User: The surface this antibody Fv covers is a patch of strands and adjoining loops on a DUF3006 domain-containing protein.

The target: MEIKVGQYYALESTEEGSTEVNIIKILPNKPNMLDVFVCTETLYIKDGQVCDLYTNDWVKDSIQREATESEIQLFKNTREKMSDLKSYGELVSSE

The starting antibody: VH: EVQLVQSGAEVKKPGSSVKVSCKASGGTFIYSVISWVRQAPGQGLEWMGGIMLYFGRINYAQKFQGRVTITADESTSTAYMELSSLRSEDTAVYYCARIELTDDGVQPASWGQGTLVTVSS VL: NFMLTQPHSVSESPGKTVTISCTRSSGKISHYYVYWYQQRPGSAPTTVIYRNDKRPSGVPDRFSGSIDSSSNSASLTISGLKTEDEADYYCQSLNIDYVYGVFGGGTKLTVL

Backbone model:
Amino acid sequence: MEIKVGQYYALESTEEGSTEVNIIKILPNKPNMLDVFVCTETLYIKDGQVCDLYTNDWVKDSIQREATESEIQLFKNTREKMSDLKSYGELVSSE
Amino acid sequence: EVQLVQSGAEVKKPGSSVKVSCKASGGTFIYSVISWVRQAPGQGLEWMGGIMLYFGRINYAQKFQGRVTITADESTSTAYMELSSLRSEDTAVYYCARIELTDDGVQPASWGQGTLVTVSS
Amino acid sequence: NFMLTQPHSVSESPGKTVTISCTRSSGKISHYYVYWYQQRPGSAPTTVIYRNDKRPSGVPDRFSGSIDSSSNSASLTISGLKTEDEADYYCQSLNIDYVYGVFGGGTKLTVL
């Protein structure tokens, strides 16, 4: 599976009866970063609940599949909500 | 060339602890995934836990959770595994295994020579 | 939690081909990399297959690995068997980011 910047992929695991899904959007690699690693923005989902959206590096080989259309939409909607909340929070803090 | 040299054999009493070292040479240590694997006499390979140095991630097999501690010292390129509350069934050869991460991806595992730990009263 | 199941033993004659299976009980085997290790008596294991189907430098091309998604299994195939191939063989399913690597129970290969 070829990994492309700006595209969406997924990593899944099940451990101790809990299912974790990480929906990732590929970012450009950092300078001098080994190609075995990939920079991402990661949507973390545990047992079907969105828990966080944050930047995270992964080993490229850990990527299991392309994200589904619904997963991509969930990612985009979550990112939009967090951007709105961050902008509001920054305005309130500066005041 | 990647080499792993482990500390020497140990004889321990039940209830004590053992700390096995694994010194890596070759490659770049921070780009290592180091696993600890044991093999009781006549038995198969049993994964105990591991450390992914670049991300600073450590994980343990549930069977050993609370008894095993894995650490690493980048300045000496050495990983350590400490197993506490030893029992006779912990008698085994303990291996470290290293998977290096490079621009060519995830590499083959290299294995240390093994460290025999004997637990007897 | 999952298990990797291997046959306890296999045997075959020199020059023939043997296949050792490694079946994952839950989760998709294709989502992780499979490593295969050879261990001779009294020796540390050595890698004969990594990342499902790749051979390290120095491993003969008669060793091959494969994944079958439909049976959720990996296979190690050794063609042109030699007496020196007599050893124990282990599969491992590897999650690099979470540092998790379960081993199969091992298979004793006898070359008669």

What holds them together?

Model: The heavy chain (HC) gathers hydrophobic side chains around target F37, while the light chain (LC) makes polar contacts with target E12, D61 and Q64. Numbering is sequential along each chain, not by an antibody scheme. All structures and binding effects here are computed predictions, not laboratory measurements.

User: Call the best design so far the incumbent. If HC Y31K and LC Y33F were the only differences from it, would binding remain the same?

Model: No, predicted binding drops sharply. HC Y31 rests against target L34 and F37, and LC Y33 hydrogen-bonds to target D61. The substitutions remove a ring and a hydroxyl respectively, but the design cannot be placed reliably, and neither takes the blame alone.

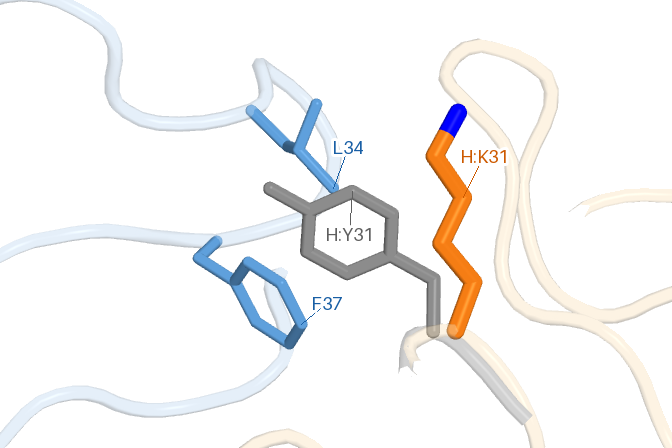
HC Y31K beside target L34 and F37, with the old side chain gray, the new one orange and target residues blue. The close-ups each come from a single predicted structure, whose polar contacts are dashed; the discussion ignores those that don't recur across predictions.

User: True or false: with HC R57L and G105I, the antibody no longer binds as well as the incumbent.

Model: True, it is predicted to bind far less well. HC R57 only grazes target N56, D57 and W58, as HC G105 does target V36. Lost charge or added bulk might matter, but the new arrangement is too uncertain to tell.

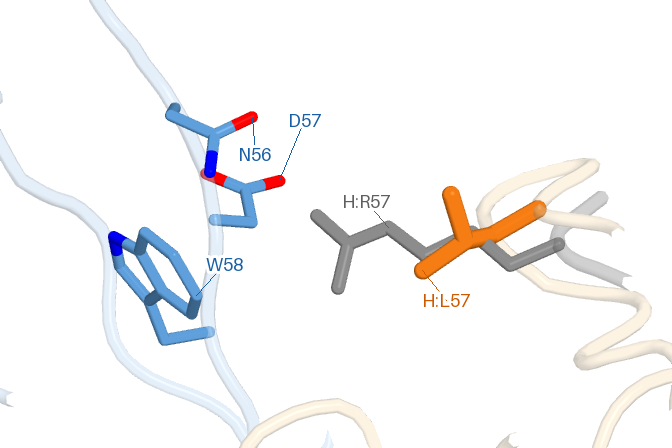
HC R57L near target N56, D57 and W58.

User: Identify the impact of HC G105V with LC D97H and Y98R on binding strength.

Model: Computed binding strength decreases. Neither LC residue has a stable partner in the starting design, and no dependable structure emerges afterward, so contacts leave this unexplained.

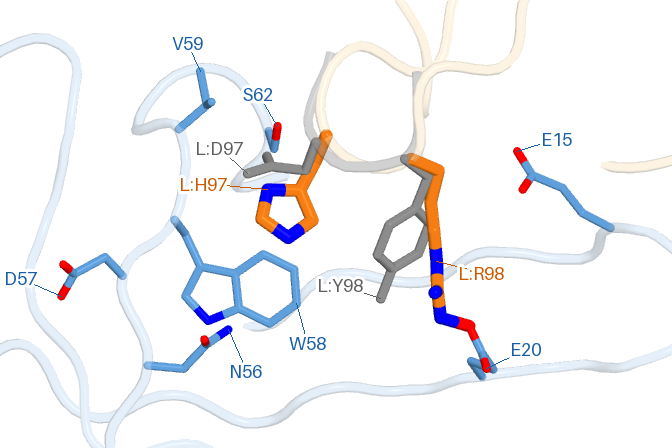
LC Y98R and D97H with target E15, E20, W58 and S62.

User: Does HC Y54I with LC D97E improve binding, or is it a liability?

Model: It's a predicted liability. HC I54 still meets target F37, and LC E97 reaches target W58, V59 and S62. However, HC M52 leaves target F37, and LC H31 and Y32 lose hydrogen bonds to target Q64 and E12, possibly outweighing those gains.

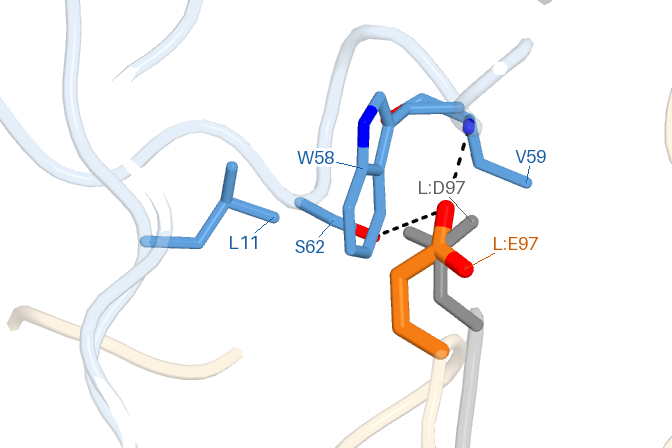
LC D97E among target L11, W58, V59 and S62.

User: Should I prioritize HC L101I and V106Y with LC I96L?

Model: No, modelled binding falls. HC L101 touches target V36 and F37, whereas isoleucine keeps only F37. HC Y106 settles against target V59, while LC L96 loses a faint contact with target S62. The altered branching may fit less well, though no substitution is isolated.

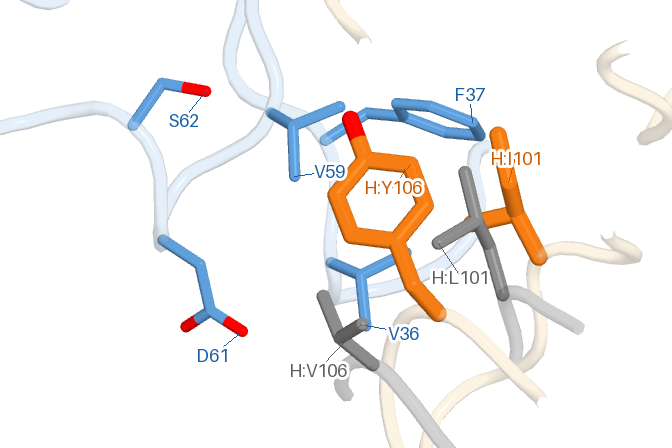
HC L101I and V106Y with target V36, F37, V59 and D61.

User: If HC D103K were made with LC Y32N and D97V, would binding suffer?

Model: Yes, it is expected to suffer badly. HC D103 and LC Y32 hydrogen-bond to the target backbone at D35 and E12. Both side chains are replaced, but there is no trustworthy structure to show the consequences.

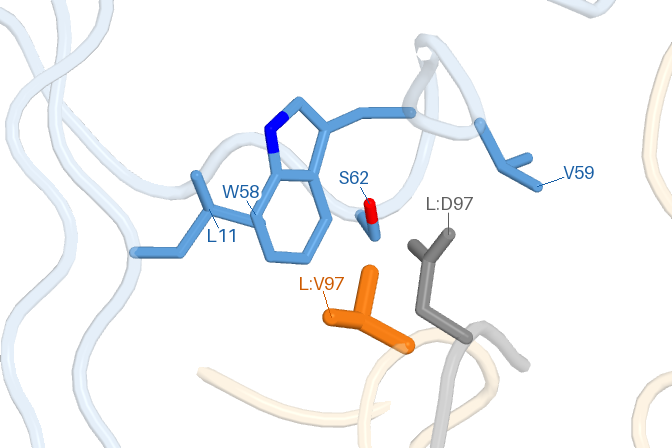
LC D97V near target L11, W58, V59 and S62.

User: If LC D97I were the only difference, would binding remain the same?

Model: No, predicted binding decreases greatly, and the antibody's placement becomes uncertain. Although LC D97 has no consistent contact in the incumbent, this suggests that a branched hydrophobic residue suits the position poorly.

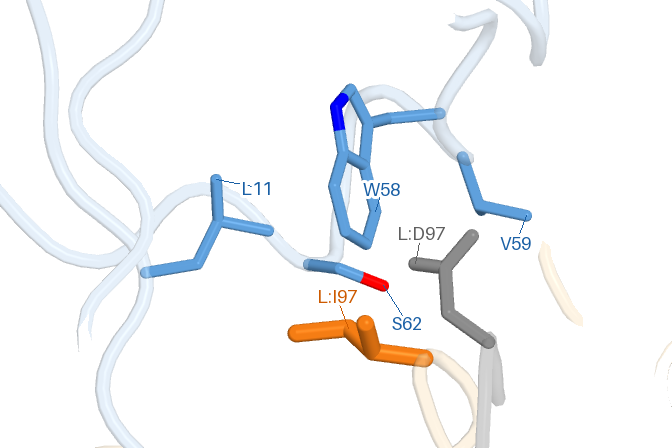
LC D97I near target L11, W58, V59 and S62.

User: True or false: with HC F55I, the antibody no longer binds as well.

Model: False; it is predicted to bind about as well. Isoleucine keeps the ring's contacts with target F37, D57 and W58, losing V59, so aromaticity seems dispensable here. The starting design remains the incumbent.

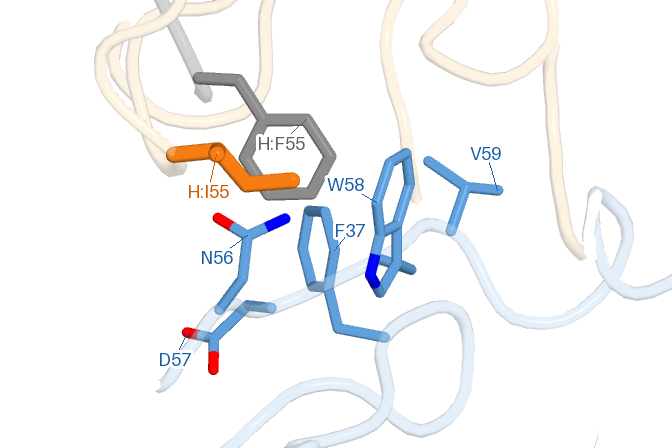
HC F55I with target F37, D57, W58 and V59.

User: What is the impact of HC M52F on binding strength?

Model: Computed binding strength increases, making this the incumbent. In the second HC binding loop, methionine touches only target F37, while phenylalanine spans F37 and V59. HC L101 also reaches target V59. Fuller hydrophobic packing plausibly outweighs the lost bond between LC Y32 and target E12.

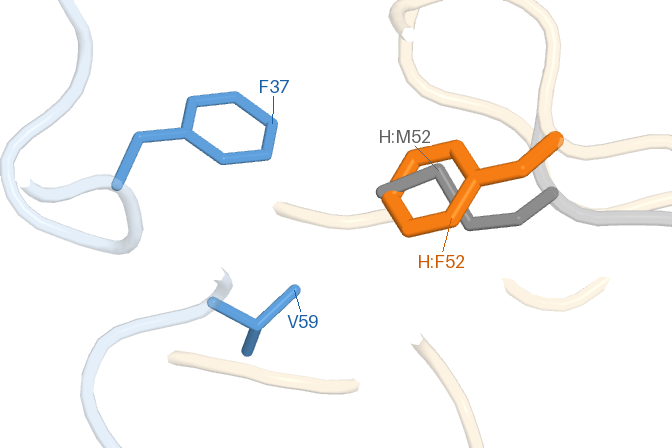
HC M52F beside target F37 and V59.

User: Does HC I30Y with LC Y98K improve binding, or is it a liability?

Model: It improves predicted binding, and both carry forward. In the incumbent, LC Y98 hydrogen-bonds to target N22 and leans on W58; lysine instead forms salt bridges with target E15 and E20. Charge pairing is a plausible reason, since HC position 30 stays off the target, but the effects are not separated.

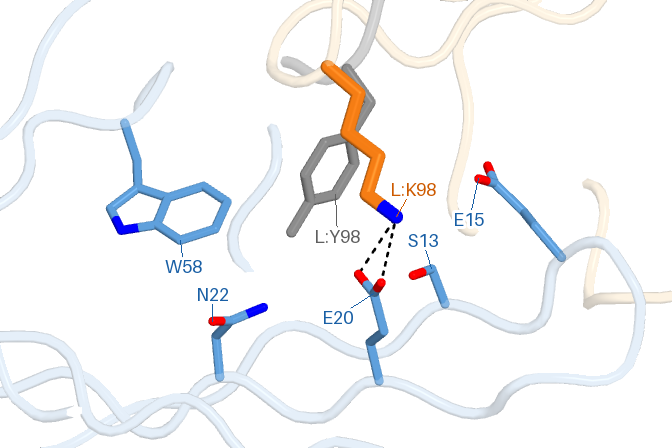
LC Y98K with target E15, E20, N22 and W58.

User: Should I prioritize HC Y31L when choosing which binders to make?

Model: No, expected binding falls. Leucine still touches target L34 and F37, but HC Y54 loses a hydrogen bond to target D57, and target V59 passes from HC F55 to F52. The tyrosine may help position the neighbouring loop.

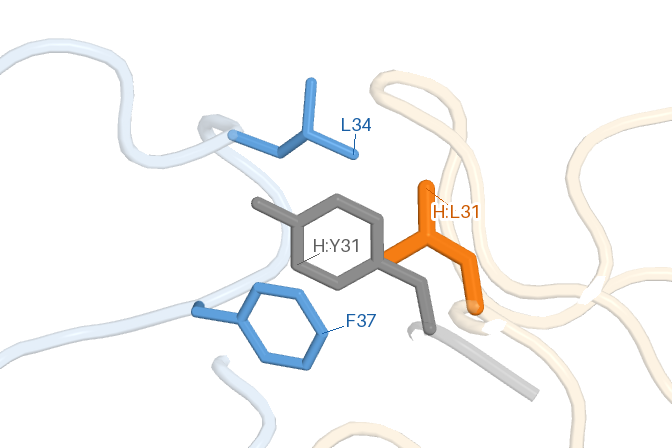
HC Y31L beside target L34 and F37.

User: If HC Y54V and T102L were made, would binding suffer?

Model: Yes, modelled binding suffers. Valine retains target F37 but cannot make tyrosine's hydrogen bond to target D57, and HC F55 slips off target W58 and V59. HC position 102 stays peripheral, and new hydrogen bonds from HC R57 apparently fail to compensate.

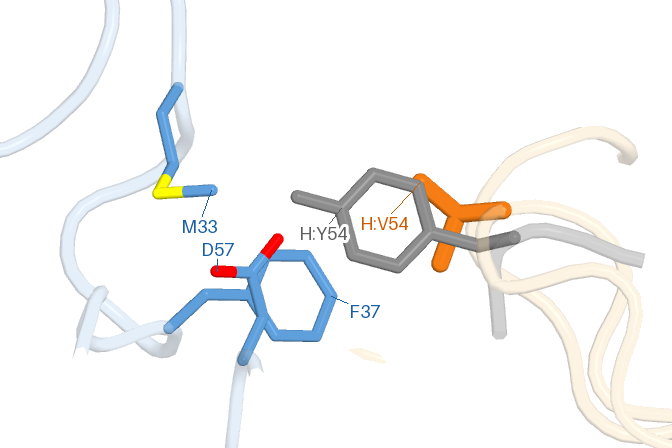
HC Y54V with target M33, F37 and D57.

User: With LC D97Q as the only difference, would binding remain the same?

Model: No, it is predicted to decrease. In this incumbent, LC D97 nestles against target W58 and V59, hydrogen-bonding to the V59 backbone and S62. The longer, neutral glutamine bonds to the target backbone at D57 and V59 but loses S62, suggesting that aspartate's reach or charge matters.

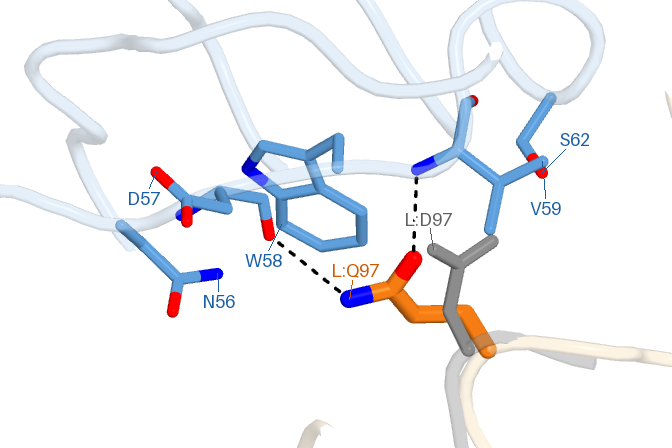
LC D97Q among target D57, W58, V59 and S62.

User: True or false: with HC F29L plus LC Y33L and K98Y, the antibody no longer binds as well.

Model: True, computed binding is weaker. LC Y98 trades the salt bridges to target E15 and E20 for contact with V59. LC L33 stays against target D61 but lacks tyrosine's bond to S62. Either loss could contribute, as could HC position 29 indirectly, from outside the interface.

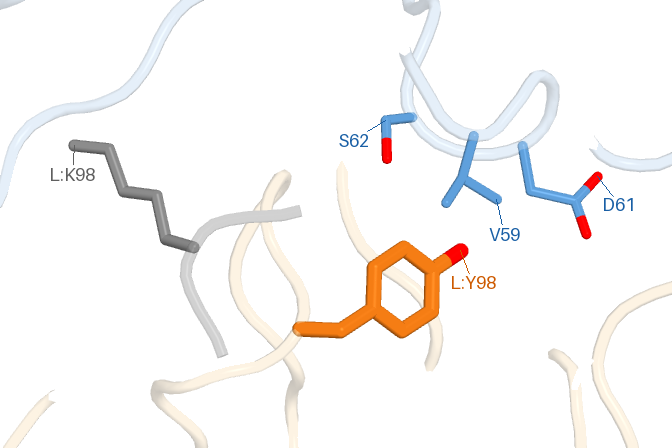
LC K98Y near target V59, D61 and S62, with the old binder laid onto the new pose.

User: Identify the impact of HC Y54W and D103S with LC Y33F.

Model: Predicted binding strength increases, and all enter the incumbent. HC W54 keeps target F37 and exchanges the D57 bond for packing against M33. HC S103 releases target L34 and D35, while LC F33 keeps target D61 but loses S62. Elsewhere, HC V106 gains packing and a backbone hydrogen bond with target D61, and LC K98 loses target E15. No single substitution can claim the gain.

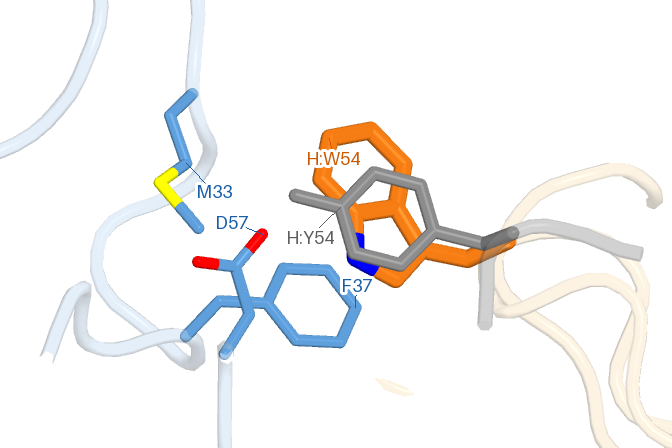
HC Y54W with target M33, F37 and D57.

User: Is HC L101P with LC Y32K an improvement or a liability?

Model: It's a liability in the prediction. Proline keeps target V36 and F37 but loses V59, and may constrain the third HC loop. LC K32 swaps tyrosine's bond to the target T14 backbone for one to S13 and a salt bridge with E15, so added charge pairing guarantees nothing.

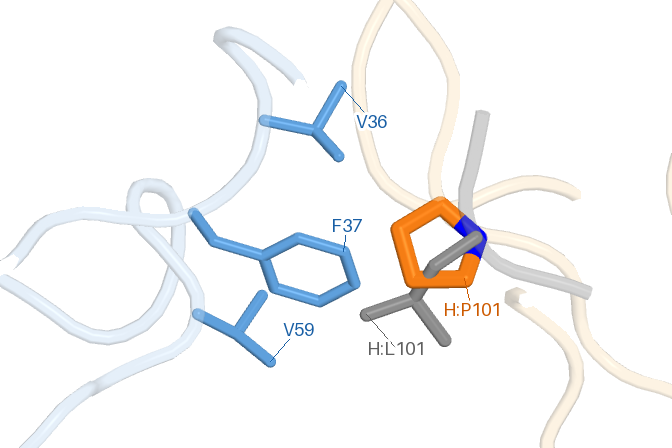
HC L101P beside target V36, F37 and V59.

User: Should I prioritize HC W54V with LC D97S?

Model: No, modelled binding falls steeply. Valine loses target M33, and serine keeps aspartate's hydrogen bonds but not its packing against target V59. HC V106 also leaves target D61. The smaller side chains may underfill the interface.

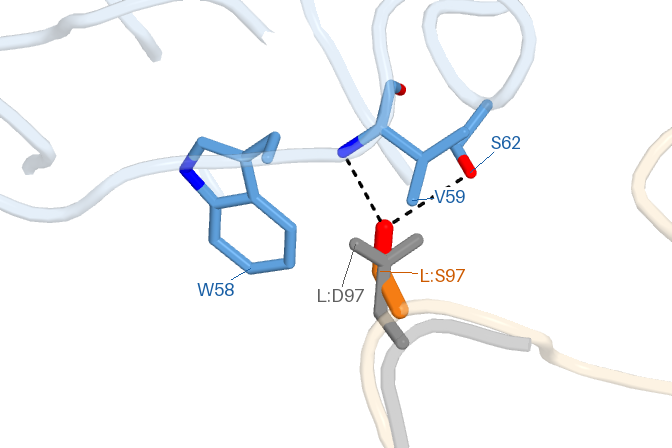
LC D97S with target W58, V59 and S62.

User: If HC W54Y were made alone, would binding suffer?

Model: No, it is expected to hold roughly steady, and the incumbent stays. Tyrosine gives up target M33 and regains the D57 bond, while HC V106 loses target D61. Either ring seems adequate, so the earlier gain probably owes more to HC D103S, LC Y33F or both.

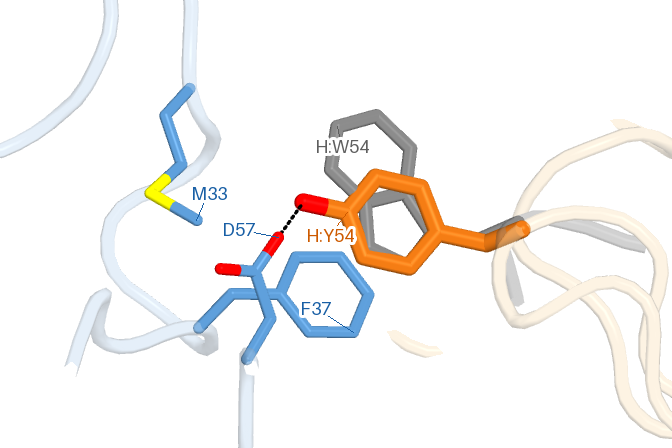
HC W54Y with target M33, F37 and D57.

User: Which design is best overall?

Model: The one carrying HC I30Y, M52F, Y54W and D103S with LC Y33F and Y98K, predicted to bind far better than the start, with a confidently modelled interface.

Its sequence: VH: EVQLVQSGAEVKKPGSSVKVSCKASGGTFYYSVISWVRQAPGQGLEWMGGIFLWFGRINYAQKFQGRVTITADESTSTAYMELSSLRSEDTAVYYCARIELTSDGVQPASWGQGTLVTVSS VL: NFMLTQPHSVSESPGKTVTISCTRSSGKISHYFVYWYQQRPGSAPTTVIYRNDKRPSGVPDRFSGSIDSSSNSASLTISGLKTEDEADYYCQSLNIDKVYGVFGGGTKLTVL

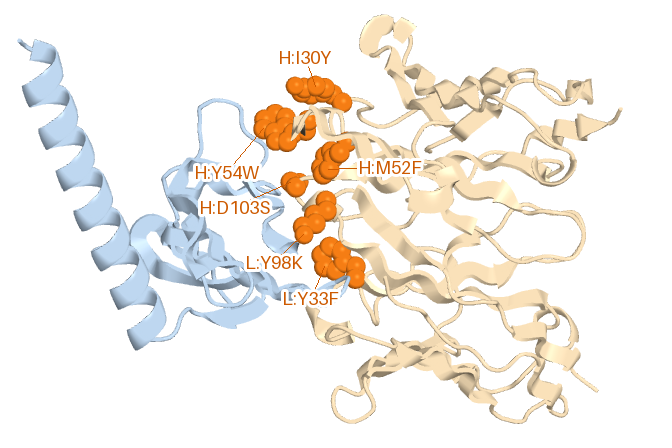
The final complex, target pale blue and binder pale orange, with side chains that differ from the start as orange spheres.

User: What does this target want from a binder?

Model: The predictions favor a hydrophobic cover over target F37 and V59: tyrosine at HC 31, phenylalanine at HC 52, tryptophan or tyrosine at HC 54, phenylalanine or isoleucine at HC 55, and leucine at HC 101. Beside it, they favor LC D97 bonding to target V59 and S62, LC K98 facing target E20, and LC F33, LC R51 and HC V106 around target D61.

They disfavor leucine at HC 31 and isoleucine or glutamine at LC 97. Designs with smaller aliphatic residues at HC 54, replacements for HC L101 or bulk at HC G105 also fare worse, although those substitutions appear only alongside others.